Changes to a nanobody directed at a Listeria grayi ABM domain protein

The target was an ABM domain-containing protein from Listeria grayi.

Target sequence: MDAVFGLLTNFHTKPEDQEKLAEILLRAAEALEDYQTCLQYQVILNANDREVVSVLEVWTDKGHHEASLENPATVEAINEARSLILSVERQKEFDFIGGKGI

Starting nanobody, numbered sequentially along the chain: QVQLVESGGGLVQAGASLRLSCAASGSLSTIRILVIGWYRQAPGKQRELVAAIVPGLDELNYADSVKGRFTISRDRAKNMVYLQMNSLKPEDTAVYYCNFFYARGSLYSMSWGQGTQVTVSS

This is the structural model for those sequences.
Amino acid sequence: MDAVFGLLTNFHTKPEDQEKLAEILLRAAEALEDYQTCLQYQVILNANDREVVSVLEVWTDKGHHEASLENPATVEAINEARSLILSVERQKEFDFIGGKGI
Amino acid sequence: QVQLVESGGGLVQAGASLRLSCAASGSLSTIRILVIGWYRQAPGKQRELVAAIVPGLDELNYADSVKGRFTISRDRAKNMVYLQMNSLKPEDTAVYYCNFFYARGSLYSMSWGQGTQVTVSS
């Protein structure tokens, strides 16, 4: 059984910037559409917390995610988002071992 | 962890120049720097971006208010980041902060320095 790499990132922002940050991250997700090694890139809002935008990523392996950080589209999304992100907290890595949708 | 220490602030007259320095230390060999920035915060105002280096795009970005007067630069061998500030104006008065946005493996982090005060008198 070959596990795949998962990553959950919580980006903290000001409440008024939550939607702007989410839009930037959704464009980053679109740029990954042709990446066969990126299995999921999901932008998540918590209805009860206007100070967080979360991203769940699933990759065929951790090395491909690390390599994607050199991708100009990813770097440009980070550059665009940098002034909206106050901190990165409770980031977690996962092994996905099966289930529906992956 | 990446630790950042700013220096070079002070009190100067309008029209003068200052160079701010940011010394980076810690486990630097295991990170990928995504964005290096200088920010500033004046009393009663929100922190604002002044200048940035984006290594992955080979780009420099500047706030409109400082274009042509300020230059961000980096010495990778010394792990130093600089902000050259020329033709200083009273409105440049602020605490200046250095920031690294980086990845260690797959994990993102941000590090801020404690800041250095720049005061420009008329």
């Amino acid at each position: 059984m070959d596990a795949v790499f998962g990553l959950l990132t919580n980006f903290h922002t000001k409440p008024e910037d939550q939607e702007k940050l989410a839009e930037i991250l959704l464009r980053a997700a679109e740029a990954l559409e042709d990446y066969q090694t990126c299995l999921q890139y999901q932008v998540i809002l918590n209805a009860n917390d206007r100070e967080v935008v979360s991203v769940l990523e699933v990759w065929t392996d951790k090395g491909h995610h690390e390599a994607s950080l050199e991708n100009p589209a990813t770097v440009e999304a980070i550059n665009e988002a940098r002034s909206l992100i106050l901190s990165v907290e409770r980031q977690k890595e996962f092994d996905f071992i099966g289930g529906k949708g992956i | 962890q990446v630790q950042l220490v700013e220096s070079g602030g002070g009190l100067v007259q309008a029209g003068a120049s200052l160079r701010l320095s940011c010394a980076a230390s810690g486990s630097l060999s295991t990170i990928r720097i995504l964005v290096i920035g200088w920010y500033r915060q004046a009393p009663g105002k929100q922190r604002e971006l002044v200048a940035a280096i984006v290594p992955g795009l080979d780009e420099l970005n500047y706030a409109d208010s400082v274009k042509g007067r300020f230059t961000i630069s980096r010495d990778r061998a010394k792990n130093m980041v600089y902000l050259q500030m020329n033709s200083l104006k009273p409105e440049d008065t602020a605490v200046y902060y250095c920031n690294f946005f980086y990845a260690r493996g797959s994990l993102y982090s941000m590090s801020w320095g404690q800041g250095t005060q720049v005061t420009v008198s008329s």

All structures and binding outcomes here were computed rather than measured.

The first design carried S106D in the binder's CDR3, where serine lay against target F5 and H65 and hydrogen-bonded to H65. The change was predicted to be harmful, and the starting sequence remained the current lead. No reliable binding arrangement emerged, but a charged carboxylate may have been a poor fit beside the aromatic F5.

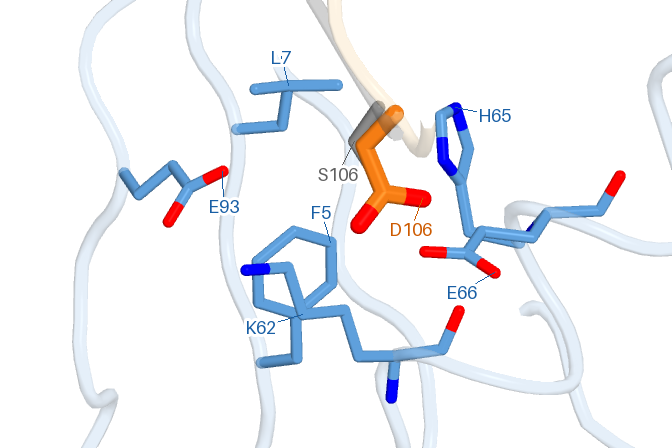
S106D with target F5, K62, H65 and E66, showing the old side chain in gray, the new one in orange and target residues in blue. Only one of the repeated predictions is pictured each time, with dashes for its possible hydrogen bonds; a bond that most other predictions lack is treated as absent in the text.

V54T replaced a CDR2 valine that rested against target N79. The modelled interface improved greatly, and this design became the current lead. Threonine kept the contact and added a hydrogen bond to N79, while binder L49 reached target S83. Threonine is close to valine in shape, so it probably supplied a partner for the asparagine amide without disturbing the fit.

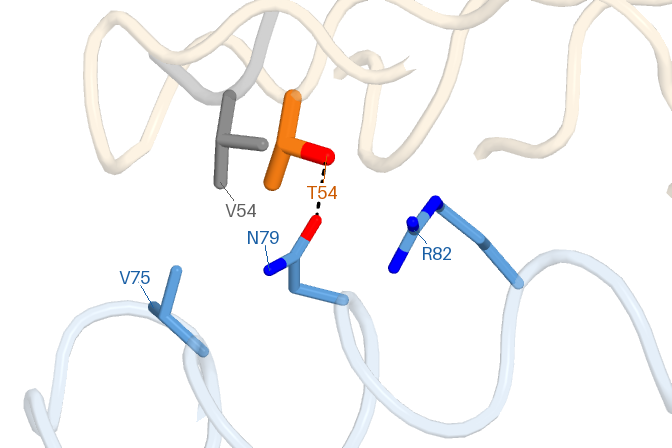
V54T with target V75, N79 and R82.

Next came G56L, at a CDR2 glycine that only grazed target V75. This design was expected to be a weaker binder and was set aside. Leucine reached target E70 and V75, but binder L57, N61 and Y108 lost contacts with target N79, R82 and T9, respectively. The added bulk may have shifted the binder at the expense of existing contacts.

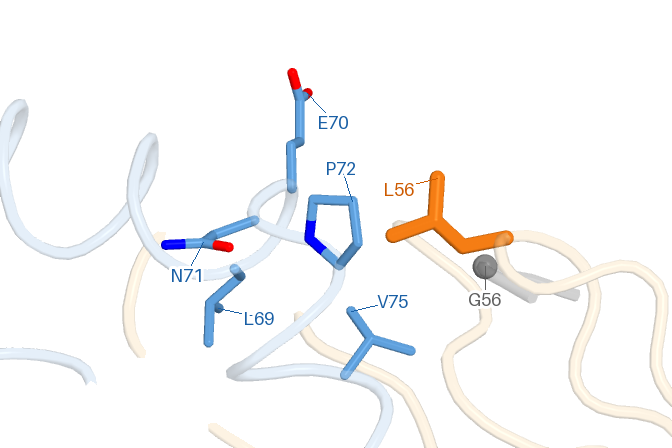
G56L with target L69, E70, P72 and V75.

T54I+F101T+L107R altered the threonine bonded to target N79 and two CDR3 residues: F101, which lay against target I78, I85 and V88, and L107, against target Q91 and E93. The combination was predicted to be very harmful. The complex could not be modelled reliably. Losing the hydroxyl at 54 and the ring at 101 were both plausible causes, though neither was isolated.

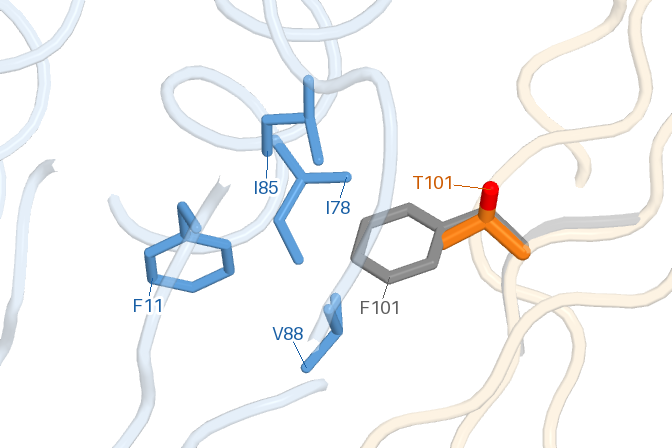
F101T laid onto the earlier design's pose, with target F11, I78, I85 and V88.

In T30S+G56L+Y108L, the CDR1 threonine had no stable target contact and G56 only brushed target V75. Y108 in CDR3 touched target T9, F11, L69, V88 and Q91, with a backbone hydrogen bond to Q91. Together the changes were predicted to be harmless but no real gain, so the current lead stood. S30 remained uninvolved, L56 met target E70 and V75, and L108 retained F11, L69, V88 and the backbone bond. Binder R32 gained a hydrogen bond to the backbone of target E66. Since G56L alone had scored as a setback, its companions apparently offset the cost.

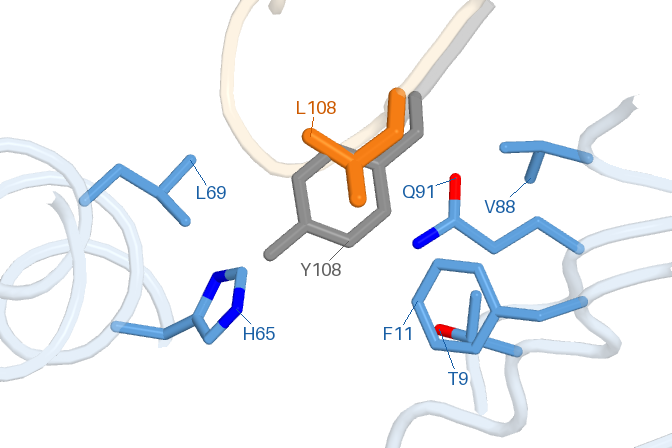
Y108L with target T9, F11, L69, V88 and Q91.

L57I changed a CDR2 leucine that contacted target V75, E76 and N79. A stronger binder was expected, and the design, now carrying V54T+L57I, became the current lead. Isoleucine kept V75 and N79 but no longer touched E76. The contacts did not explain the gain, although branching nearer the backbone might have steadied the loop.

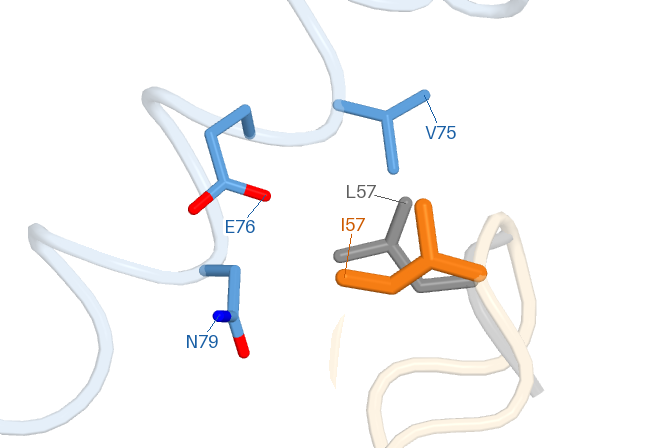
L57I with target V75, E76 and N79.

G56P+N61D+S106A combined a change at the glycine near target V75 with changes to two hydrogen-bonding residues. Binder N61 in CDR2 bonded to target N79 and R82, while S106 bonded to target H65 and touched F5 and K62. The modelled interface deteriorated sharply. P56 made no lasting contact, D61 formed a salt bridge with R82 but lost N79, and A106 lost H65. Binder T54 and I57 also lost packing against the target helix bearing N79. Proline may have distorted CDR2, but the lost hydrogen bonds could equally have been responsible.

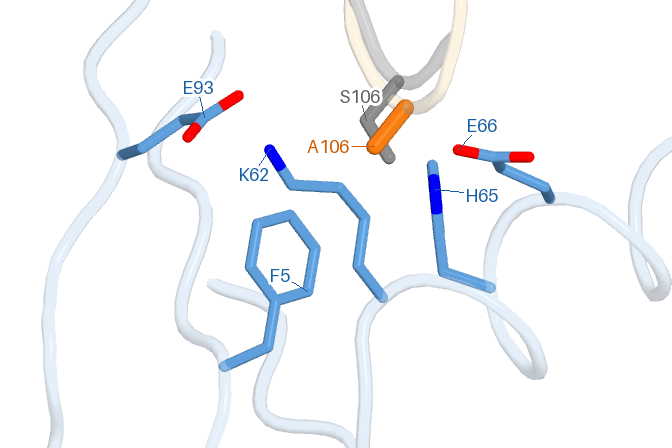
S106A with target F5, K62, H65 and E66.

G56L was then made alone in the current lead, where glycine still scarcely reached target V75. This design was expected to be a much weaker binder. Leucine again touched target E70 and V75, and no contacts were lost elsewhere, so the contacts left the result unexplained. Glycine may have allowed a loop shape that leucine adopted less easily.

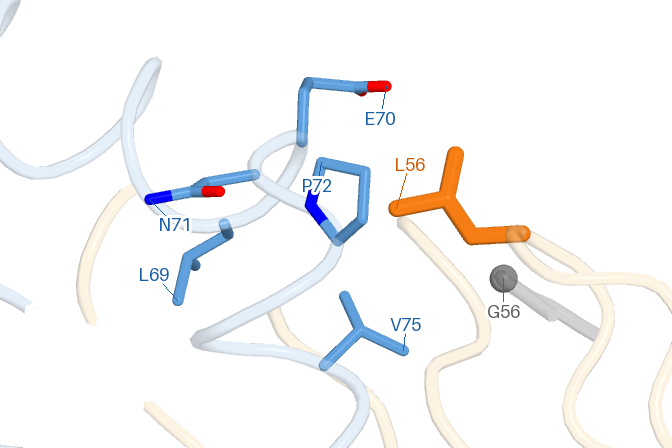
G56L with target L69, E70, P72 and V75.

G56Q+L107I+Y108N replaced the same glycine, the leucine beside target Q91 and E93, and the tyrosine covering target F11, L69 and V88. The predicted effect was severely harmful. No dependable pose was obtained. A small polar asparagine would plausibly cover that hydrophobic patch poorly, although the other two changes may have contributed.

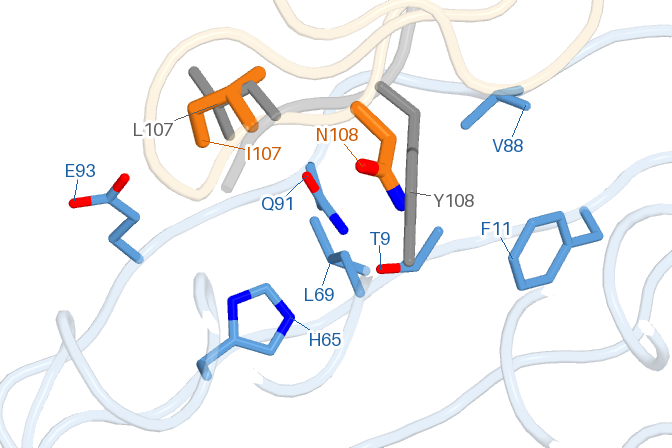
Y108N and L107I with target F11, L69, V88, Q91 and E93.

With I57S, serine took the place of the isoleucine lying against target V75 and N79. The modelled interface deteriorated greatly, and the change was dropped. Serine made no consistent contact, and binder L49, T54 and F101 lost packing against target S83, N79 and I85, respectively. These wider losses suggested that a bulky nonpolar residue here helped seat the binder.

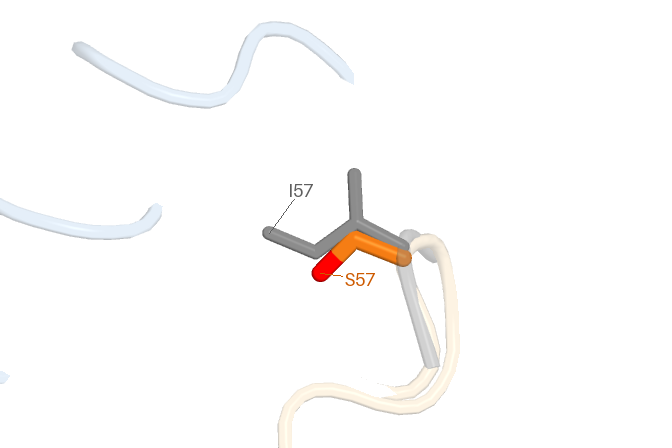
I57S, with the old binder laid onto the new pose and no target residue close enough to be drawn.

L34I+A52V+F101W involved a CDR1 leucine touching target I78, a CDR2 alanine at the edge of target R82, and the phenylalanine on target I78, I85 and V88. The result was expected to be a far weaker binder. I34 moved to target L69 and E70, V52 met N79, and W101 added R82. Meanwhile binder R32 lost packing with target L69 and E70, and binder L49 with R82. The larger residues may have forced a less favorable arrangement, but no single change could be blamed.

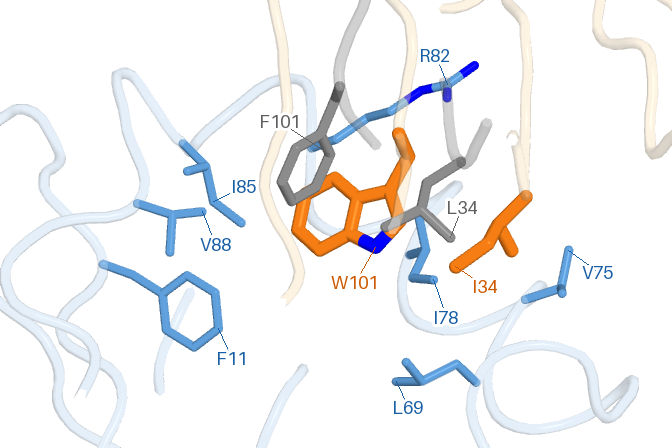
F101W and L34I with target L69, I78, R82, I85 and V88.

L34M+S106Q+Y108K changed the binder's contact with target I78, its hydroxyl bond to target H65, and its ring over target F11, L69 and V88. This set was predicted to be highly harmful. Modelling gave no trustworthy complex. A lysine charge on the hydrophobic patch, or a glutamine too long for the serine site, might have accounted for it.

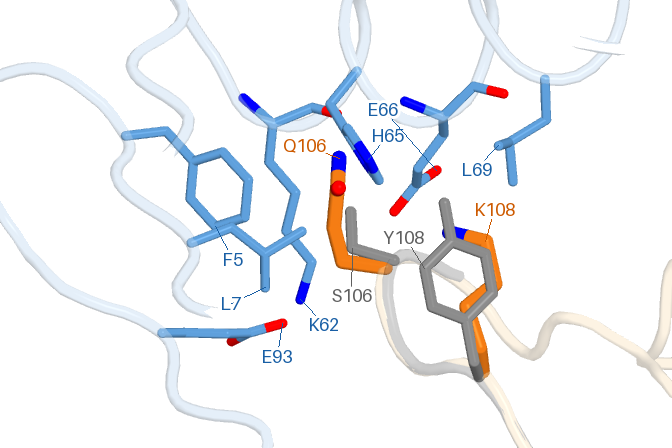
Y108K and S106Q laid onto the earlier design's pose, with target F5, K62, H65, E66 and L69.

A103V enlarged a CDR3 alanine that made marginal contact with target L69. The modelled interface deteriorated, leaving the current lead in place. Valine reached L69, but binder R32 lost its own contact there, suggesting that one contact had merely displaced another.

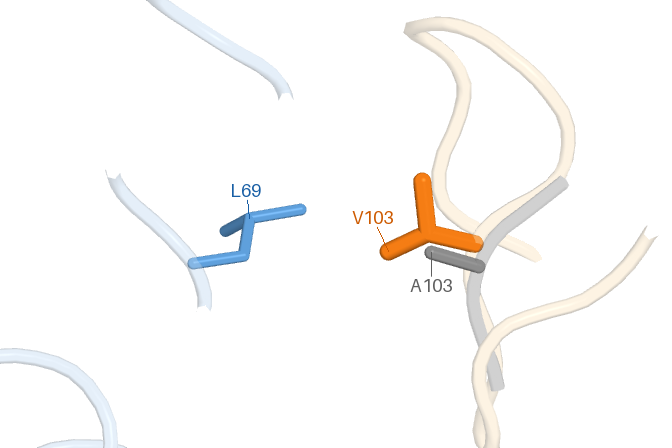
A103V with target L69.

In I57E+L107H+M110L, the original residues touched target V75 and N79, target Q91 and E93, and, for M110 in CDR3, target I85, L86 and S87. A much weaker binder was expected. The design could not be placed on the target with confidence. Glutamate at 57 would have repeated the loss of nonpolar character seen with serine, though its share of the effect was unknown.

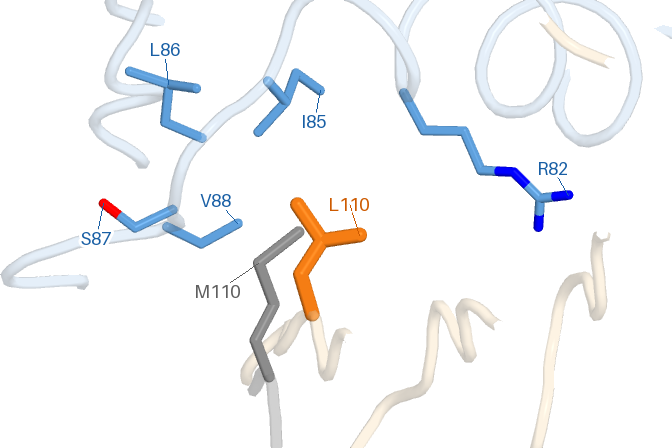
M110L with target I85, L86, S87 and V88.

L34F+V35W+Y108L put aromatic rings at the CDR1 positions touching target I78 and R82, and replaced the tyrosine over target F11, L69 and V88. The changes were predicted to be harmful overall. F34 contacted target L69 and I78, W35 contacted I78 and R82, and L108 kept only F11 and Q91. Binder T54 gained a hydrogen bond to R82, but binder I57 lost V75 and N79, and N61 lost its bond to N79. The rings may have crowded the target helix.

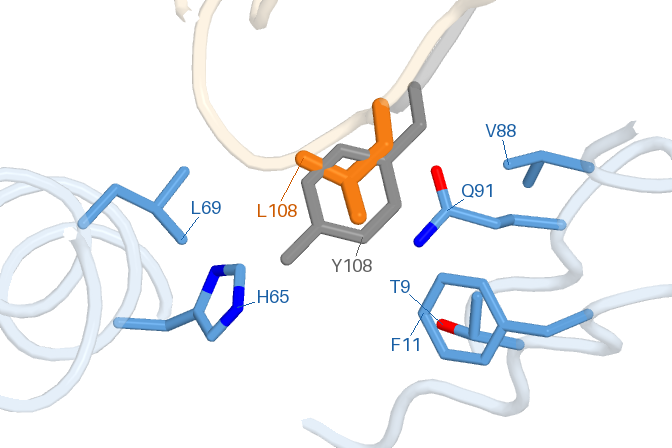
Y108L with target T9, F11, L69, V88 and Q91.

V35S+G56L+Y108L changed the valine against target R82, the glycine near target V75 and the tyrosine over the target F11 patch. The modelled interface improved, and this design became the current lead. S35 hydrogen-bonded to R82, L56 touched target E70, and L108 held F11, V88 and the backbone bond to Q91. Binder R32, T54 and W112 gained hydrogen bonds to the target's E66 backbone, R82 and L86 backbone, respectively, while binder I57 lost its contacts and N61 its bond to N79. A small polar partner probably suited R82, but V35S was never tested alone, so the gain belonged to the combination.

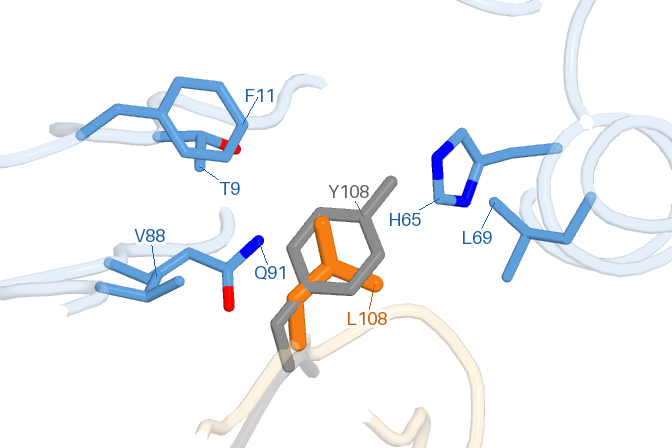
Y108L with target T9, F11, L69, V88 and Q91.

The best design overall carried V35S+V54T+G56L+L57I+Y108L. It had a confidently modelled interface and was expected to be a much stronger binder than the starting nanobody.

Its sequence was: QVQLVESGGGLVQAGASLRLSCAASGSLSTIRILSIGWYRQAPGKQRELVAAITPLIDELNYADSVKGRFTISRDRAKNMVYLQMNSLKPEDTAVYYCNFFYARGSLLSMSWGQGTQVTVSS

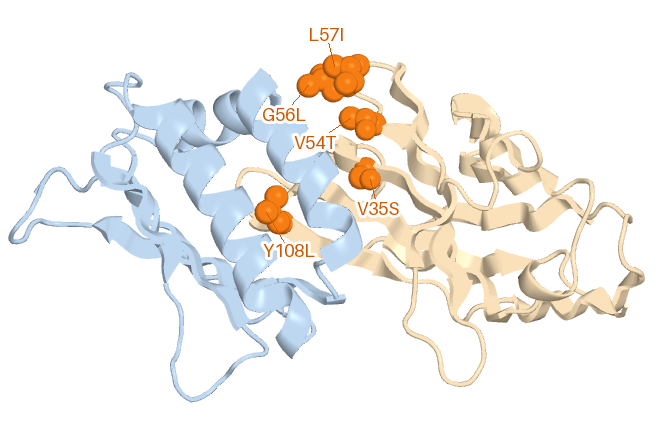
The whole final complex, with the target in pale blue, the binder in pale orange and side chains that differ from the start as orange spheres.

The predictions favored small, neutral hydrogen-bonding partners for target N79 and R82, most clearly threonine at binder position 54, alongside S35 and N61. They also favored hydrophobic cover for target I78 and I85 from binder L34 and F101, and for target F11 and V88 from tyrosine or leucine at 108, whose backbone bonded to target Q91. The best design retained binder S106 against target H65, L107 beside target Q91 and E93, and a salt bridge from binder R32 to target E70. Isoleucine was preferred at binder 57, although its direct contacts did not persist.

On the binder, the predictions disfavored aspartate at 106, serine at 57, valine at 103, and leucine at 56 without accompanying changes. With less certainty, since these came only in combinations, they argued against larger rings at 34, 35 and 101 and against asparagine or lysine at 108.